# Shaping a minibinder against a YtkA-like protein

The starting design is an 87-residue minibinder that lays a beta sheet against a mostly loop-built surface of its target, a YtkA-like domain-containing protein from Betaproteobacteria. Every structure and binding effect described here is computed, not measured.

Target sequence: MKPSRIPLAWLLGAAVPAFAACPPPPEAGARLDSGPIQLAWRAEPAPIAVSRPFALIVTLCPAEARLLRVDATMPEHRHGMNYRPSLQPLGSGQWRVEGLLWHMAGRWELRLDVEAAGVKQSLRQSVTLP

Starting binder sequence: QMVRLSDDEVLEIIEKYADEIRLEYYDDGYYYEYYYYDDDDDEIYINIYIRKNGNVTVIYQKNGKTYYYVRSSSIARRILRILRRRQ

Folding the sequences together gives this model.
Amino acid sequence: MKPSRIPLAWLLGAAVPAFAACPPPPEAGARLDSGPIQLAWRAEPAPIAVSRPFALIVTLCPAEARLLRVDATMPEHRHGMNYRPSLQPLGSGQWRVEGLLWHMAGRWELRLDVEAAGVKQSLRQSVTLP
Amino acid sequence: QMVRLSDDEVLEIIEKYADEIRLEYYDDGYYYEYYYYDDDDDEIYINIYIRKNGNVTVIYQKNGKTYYYVRSSSIARRILRILRRRQ
Repeated sequence: MKPSRIPLAWLLGAAVPAFAACPPPPEAGARLDSGPIQLAWRAEPAPIAVSRPFALIVTLCPAEARLLRVDATMPEHRHGMNYRPSLQPLGSGQWRVEGLLWHMAGRWELRLDVEAAGVKQSLRQSVTLP
Repeated sequence: QMVRLSDDEVLEIIEKYADEIRLEYYDDGYYYEYYYYDDDDDEIYINIYIRKNGNVTVIYQKNGKTYYYVRSSSIARRILRILRRRQ
């Protein structure tokens, strides 16, 4: 008998990203989809509160899609974020967006600019702060 | 990642850029929004929101690094005095 097998557990050592997320699961947050791109986002901490710093976790599918820019405005007040949050890829289509602070109650329009296969798109979400 | 400012740090920043900042009165407070390249080509953004109840929010960004100040605070009058003397 010629046992030459390597234990299967050792052959399964290929890295599986801890944040693999296609399609985005419900825990990834609110969904925004545009053509081939599926997006989910959530705030940390949640919910977003007036004048409390927060981050977003953004999940993009397909994982090769890129988050280019995150912005937010208040359409009814003609102001918004003129500062730039930082965008940090976490791998497997996940991104951390840091340095957000919304200074007023009311309706904010979150804008996420994304790119897949050389095509840029903007996805928008209305978020109302009480 | 945002870095919290002390009372003294936020007052120093506001005094430094006071000639460039313009107050506007808005709904329930004062609002500033300012975008600037200073003499050293630093990219500066300052957003100041002062509510009538004295609550202050400041966002300060220098060359992509973001600082913040949020306080239910007595410094609101000091900030307004600095900015109003330049208006």

Binder M2, in the N-terminal loop, rests against target P53, G99 and L101, while binder Y68 also covers target P53 and L101. Binder I59 meets target Y83 and L101, binder Y45 lies against target N82 and Y83, and binder Y49 against target H103 and M104. Binder Y26 and V70 touch target H79 and S51, respectively. Hydrogen bonds join binder E33 to target N82, binder T57 to target S51, and binder Q61 to the backbone of target R84.

A script chooses the swaps, all of them in the binder. Each variant is built on and compared with the current lead, the best design up to that point.

## 1. N47D

Q: What does N47D do in strand 3?

A: It is predicted to be advantageous. The asparagine has no steady contact with the target, whereas the aspartate sits against target N82 and hydrogen-bonds to it. Binder E33 stops leaning on that residue. The new polar link plausibly explains the gain, and this variant becomes the current lead.

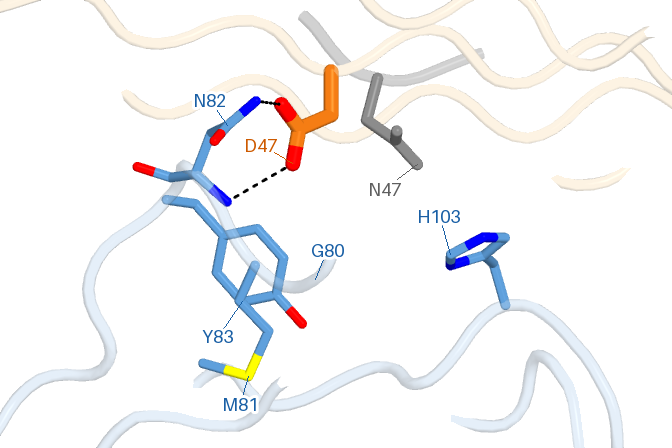
N47D beside target G80, M81, N82, Y83 and H103, with the old side chain gray, the new one orange and target residues blue. Here and below, any dashes link polar atoms that lie close in one sampled model; the text follows the consensus of the predictions, so the two can differ.

## 2. Y45R

Q: How does Y45R, also in strand 3, fare?

A: It comes out ahead in the prediction. The tyrosine lies along target N82, Y83 and R84. Arginine keeps the latter two contacts and hydrogen-bonds to the backbone of target N82, while binder Y26 picks up target H79. These additions may outweigh the cost of placing a positive charge near target R84. The swap is carried forward.

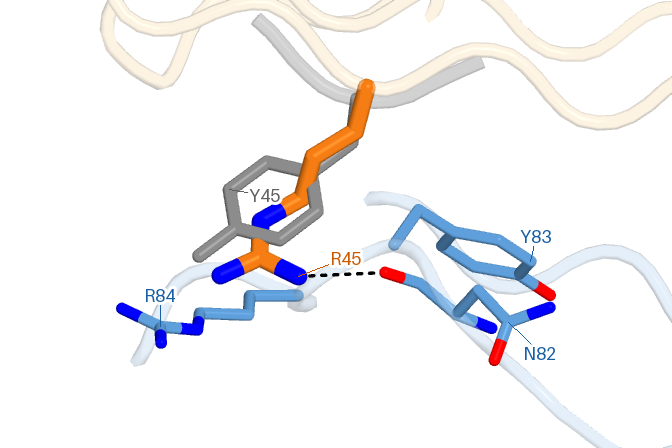
Y45R with target N82, Y83 and R84.

## 3. V3E and I59V

Q: What follows from V3E in the N-terminal loop together with I59V in strand 4?

A: Predicted binding is stronger. Position 3 has no steady target contact either way, and the smaller V59 still meets target Y83 and L101. Hydrogen bonds appear from binder D27 to target H77, the binder I46 backbone to target N82, and binder T57 to target S51. Binder R45 loses its bond to the target N82 backbone, and binder Y26 leaves target H79. Neither swap can be credited alone, and both enter the current lead.

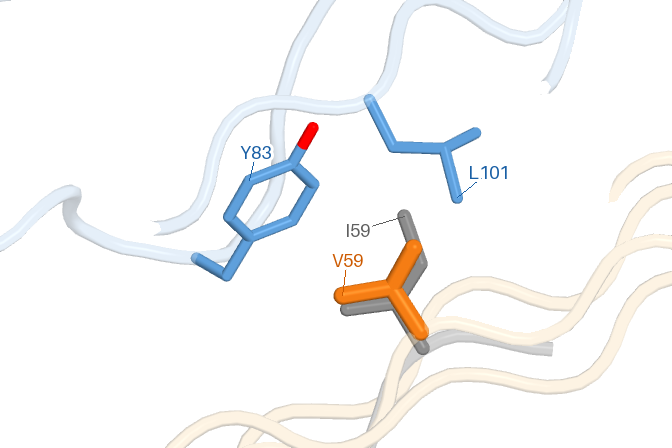
I59V with target Y83 and L101.

## 4. E20K

Q: Does reversing a charge in helix 1 with E20K matter?

A: The swap is predicted to be tolerated, with about the same result as the current lead. Neither side chain has a steady target contact. Elsewhere, binder Y26 gains a hydrogen bond and close contact with target H79, while binder D27 loses its bond to target H77. The swap is not kept.

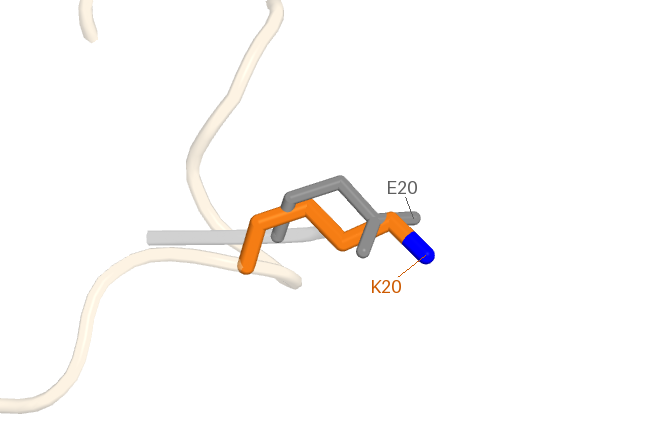
E20K, with no target residue near enough to draw.

## 5. I14V

Q: What about shortening a helix 1 side chain with I14V?

A: Predicted binding is essentially unchanged. Both residues stay clear of the target. The bond between binder D27 and target H77 disappears again, suggesting that it contributes little. The current lead stands.

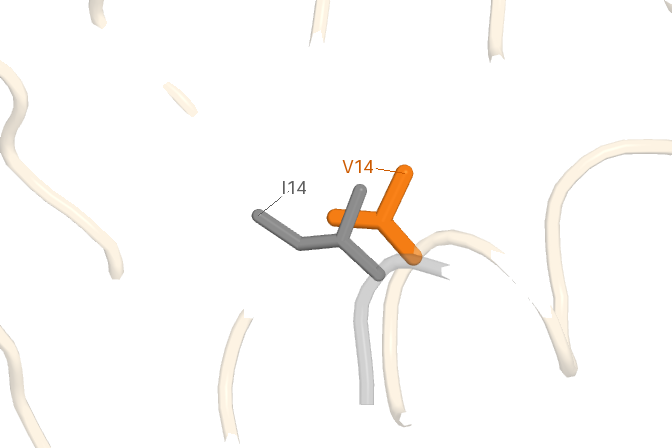
I14V, with no target residue close enough to show.

## 6. E43D

Q: How does E43D in strand 3 compare?

A: It comes out level in the prediction. Glutamate only grazes target R84, and the shorter aspartate has no steady contact, so there seems little to lose. Binder Y26 and Y31 gain contact with target H79, binder R45 regains its bond to the target N82 backbone, and binder D27 releases target H77. E43 stays.

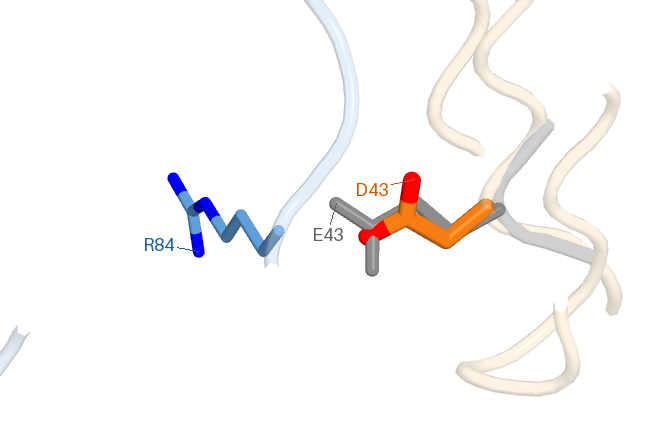
E43D with target R84.

## 7. Y68I

Q: What happens with Y68I in strand 5?

A: It is predicted to be damaging. Isoleucine still reaches target P53 and L101, but its neighbours adjust: binder M2 trades target L101 for L100, and binder V70 leaves target S51. Binder Y26 gains target H79 and binder D27 loses target H77. A broad aromatic ring probably covers this nonpolar patch better than a compact, branched side chain. Y68 is retained.

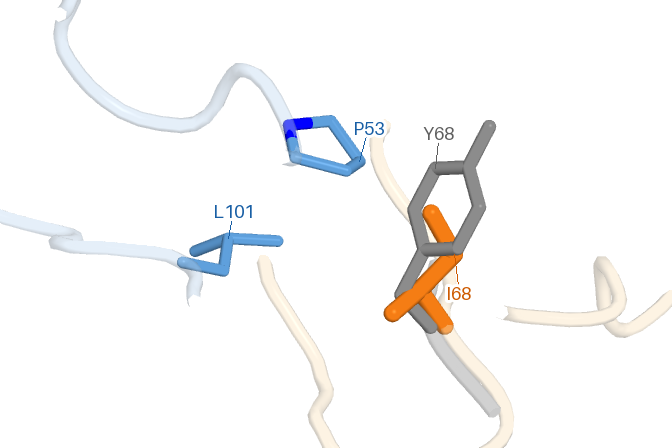
Y68I with target P53 and L101.

## 8. Q1R and R45Q

Q: What is the effect of Q1R at the N terminus with R45Q in strand 3?

A: The pair comes out behind in the prediction. Binder Q1 has a backbone hydrogen bond to target E98, which R1 merely brushes. Binder R45 lies against target N82, Y83 and R84, whereas Q45 only skims N82. The bonds from binder I46 to target N82 and binder D27 to target H77 also go, though binder M2 gains target L100. Removing the like-charge pairing is evidently not enough here, but either swap could cause the loss. Neither is kept.

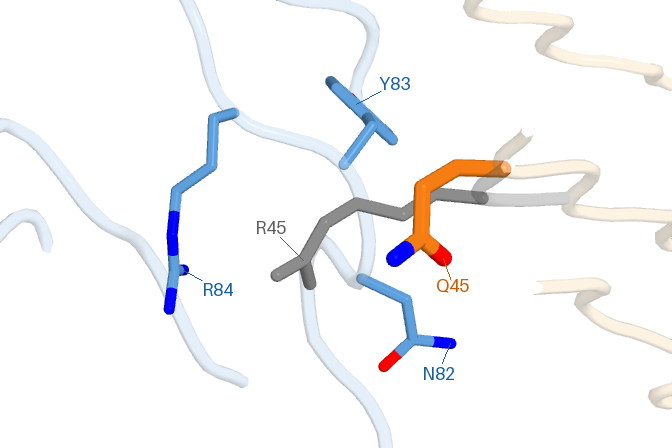
R45Q with target N82, Y83 and R84.

## 9. Q1M and Y31L

Q: How does Q1M fare alongside Y31L in strand 2?

A: Predicted binding is weaker. Binder M1 preserves the backbone bond to target E98, and position 31 has no steady target contact before or after. The contacts do not explain this result, and the current lead remains.

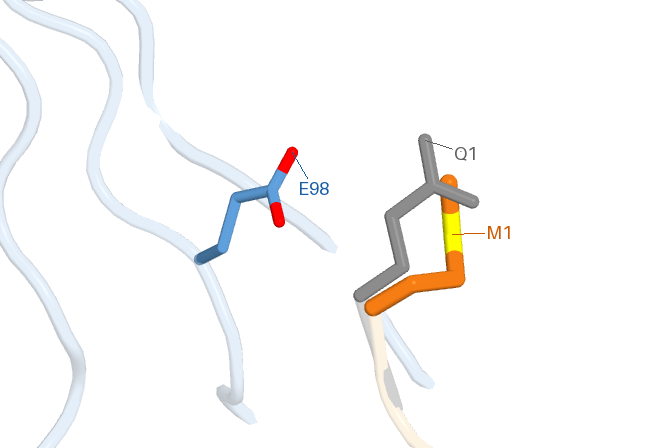
Q1M with target E98.

## 10. R4E and S6T

Q: What do R4E and S6T do in the N-terminal loop?

A: Together they are predicted to be neutral. Neither position holds a steady target contact in either form. Binder Y26 meets target H79 and binder R45 bonds to the target N82 backbone, while binder D27 lets go of target H77. Both swaps are set aside.

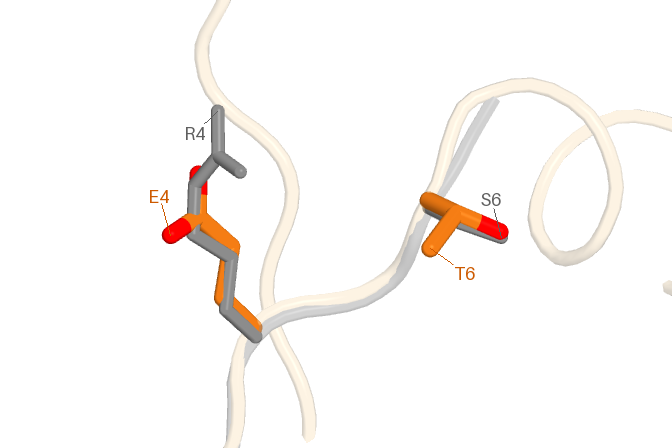
R4E and S6T, with no target residue near enough to draw.

## 11. R45A and D47L

Q: What comes of making R45A and D47L together in strand 3?

A: This variant comes out ahead in the prediction. Alanine keeps contact with target N82 and Y83, giving up target R84 and the like-charge pairing with it. Leucine abandons the aspartate's contacts with target N82 and Y83, including a hydrogen bond to the N82 backbone, and settles against target H103. Binder Y31 now meets target H79 and H103, while binder D27 loses target H77.

Less repulsion and better nonpolar cover of the histidine rings are both plausible reasons, but the swaps' separate shares are unknown. Both join the current lead.

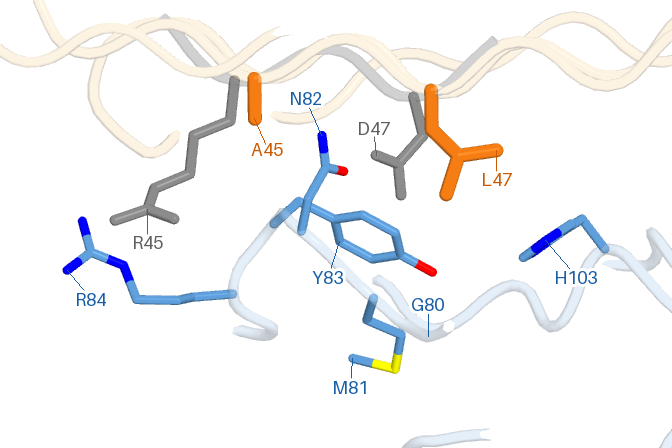
D47L and R45A with target G80, M81, N82, Y83, R84 and H103.

## 12. E33S and L47I

Q: How does the design respond to E33S in strand 2 plus L47I?

A: Predicted binding is far weaker. Serine lacks the glutamate's light touch on target N82. Isoleucine, which branches closer to the backbone than leucine, meets target N82 and Y83 instead of H103. Binder Y31 also loses target H103, binder A45 loses target N82, and the binder Y34 backbone no longer bonds to target N82. Uncovering the histidine may matter, though the blame cannot be divided between the swaps. Both are dropped.

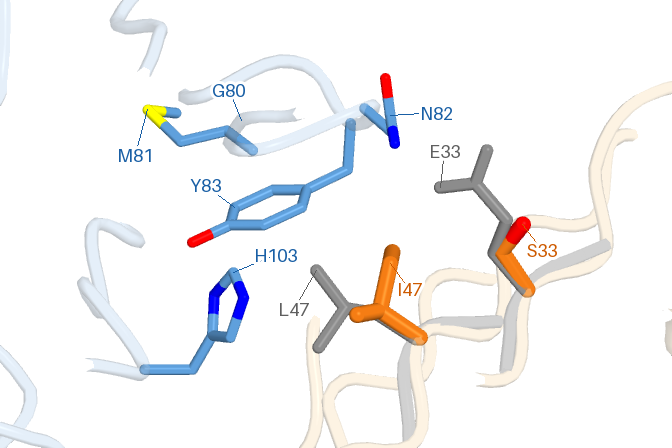
L47I and E33S with target G80, M81, N82, Y83 and H103.

## 13. E33V

Q: What does E33V do on its own?

A: The prediction puts it behind the current lead. Only the glutamate's faint contact with target N82 disappears, which hardly explains the decline. A long polar side chain may suit this spot in ways the contacts do not show. E33 stays.

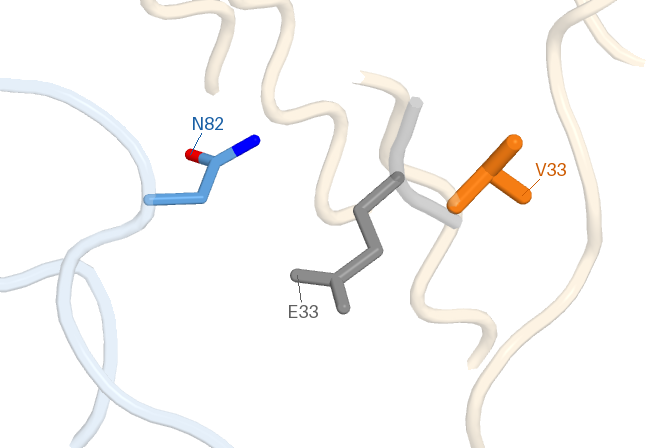
E33V with target N82.

## 14. L47S

Q: And L47S on its own?

A: It is predicted to be damaging. Serine hydrogen-bonds to target N82 but gives up leucine's contact with target H103. Although a polar link accompanies the earlier gain from N47D, covering the histidine appears to be worth more in the current lead. L47 is kept.

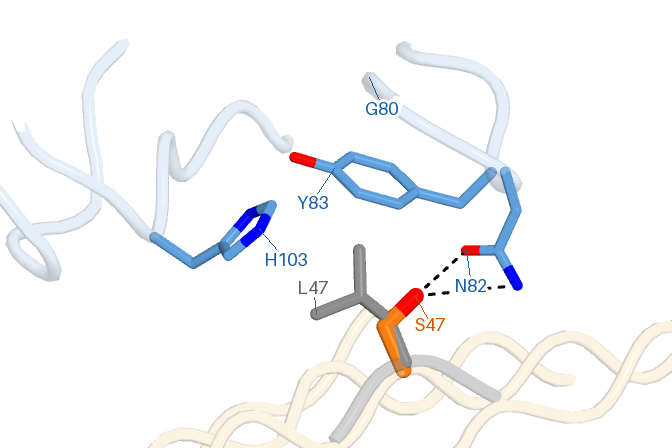
L47S with target G80, N82, Y83 and H103.

## 15. E24R and I46Y

Q: What results from E24R in strand 1 with I46Y in strand 3?

A: The pair weakens predicted binding. Binder E24 just brushes target H79, and arginine has no steady contact. Position 46 keeps its backbone bond to target N82. These small differences leave the cause unclear, and neither swap is adopted.

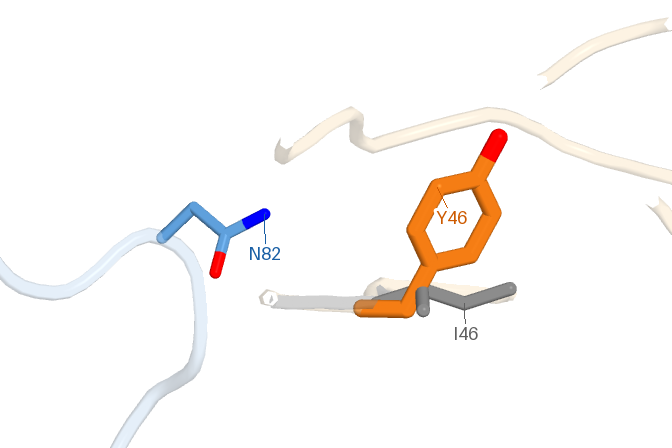
I46Y with target N82.

## 16. M2A

Q: What does M2A do in the N-terminal loop?

A: It is predicted to be severely damaging. Methionine spans target P53, G99 and L101, while alanine reaches only P53. The binder shifts on the target: binder Y31 loses target H103 and the binder Y34 backbone loses its bond to target N82, although binder Y26 gains target H79. The long, flexible, nonpolar side chain probably anchors the whole arrangement. M2 stays.

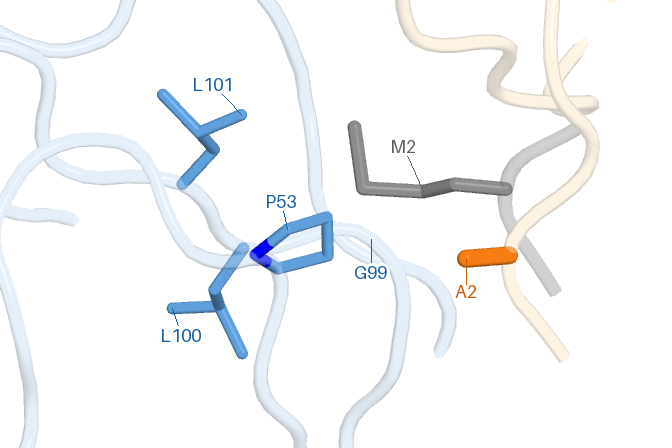
M2A with target P53, G99, L100 and L101.

## The best design and what the target wants

The best design overall is variant 11, which differs from the start by V3E, Y45A, N47L and I59V. Its predicted binding is far stronger than the starting design's, and its interface is modelled with confidence.

Final binder sequence: QMERLSDDEVLEIIEKYADEIRLEYYDDGYYYEYYYYDDDDDEIAILIYIRKNGNVTVVYQKNGKTYYYVRSSSIARRILRILRRRQ

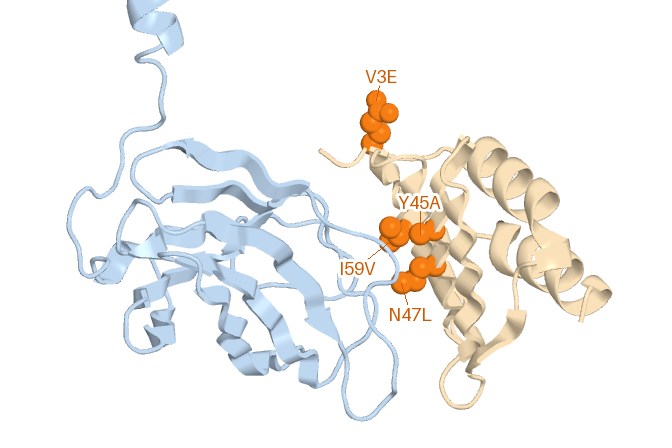
The whole final complex, with the target pale blue, the binder pale orange and side chains that differ from the start as orange spheres.

The predictions favor generous nonpolar cover of target P53, G99 and L101, with a long side chain at binder M2 and an aromatic ring at binder Y68. Binder V59 suffices between target Y83 and L101. They also favor leucine at binder position 47 against target H103, paired with a small, uncharged A45. Binder Y31 and Y49 add rings around that histidine, with Y49 also reaching target M104, and binder Y25 and Y31 meet target H79.

Polar links complete the modelled interface. The backbones of binder Y34 and I46 bond to target N82, and that of binder Q1 to target E98. Binder T57 bonds to target S51, and binder Q61 to the backbone of target R84. Binder E43 forms a salt bridge with target R84, though aspartate is tolerated there in an earlier lead.

The predictions argue against shrinking binder M2, replacing the Y68 ring with isoleucine, trading L47 for serine, or putting valine in place of E33. The swaps tried at binder positions 4, 6, 14 and 20, away from the target, make little predicted difference. Above all, the predictions favor keeping the target's P53–L101 patch and H103 covered.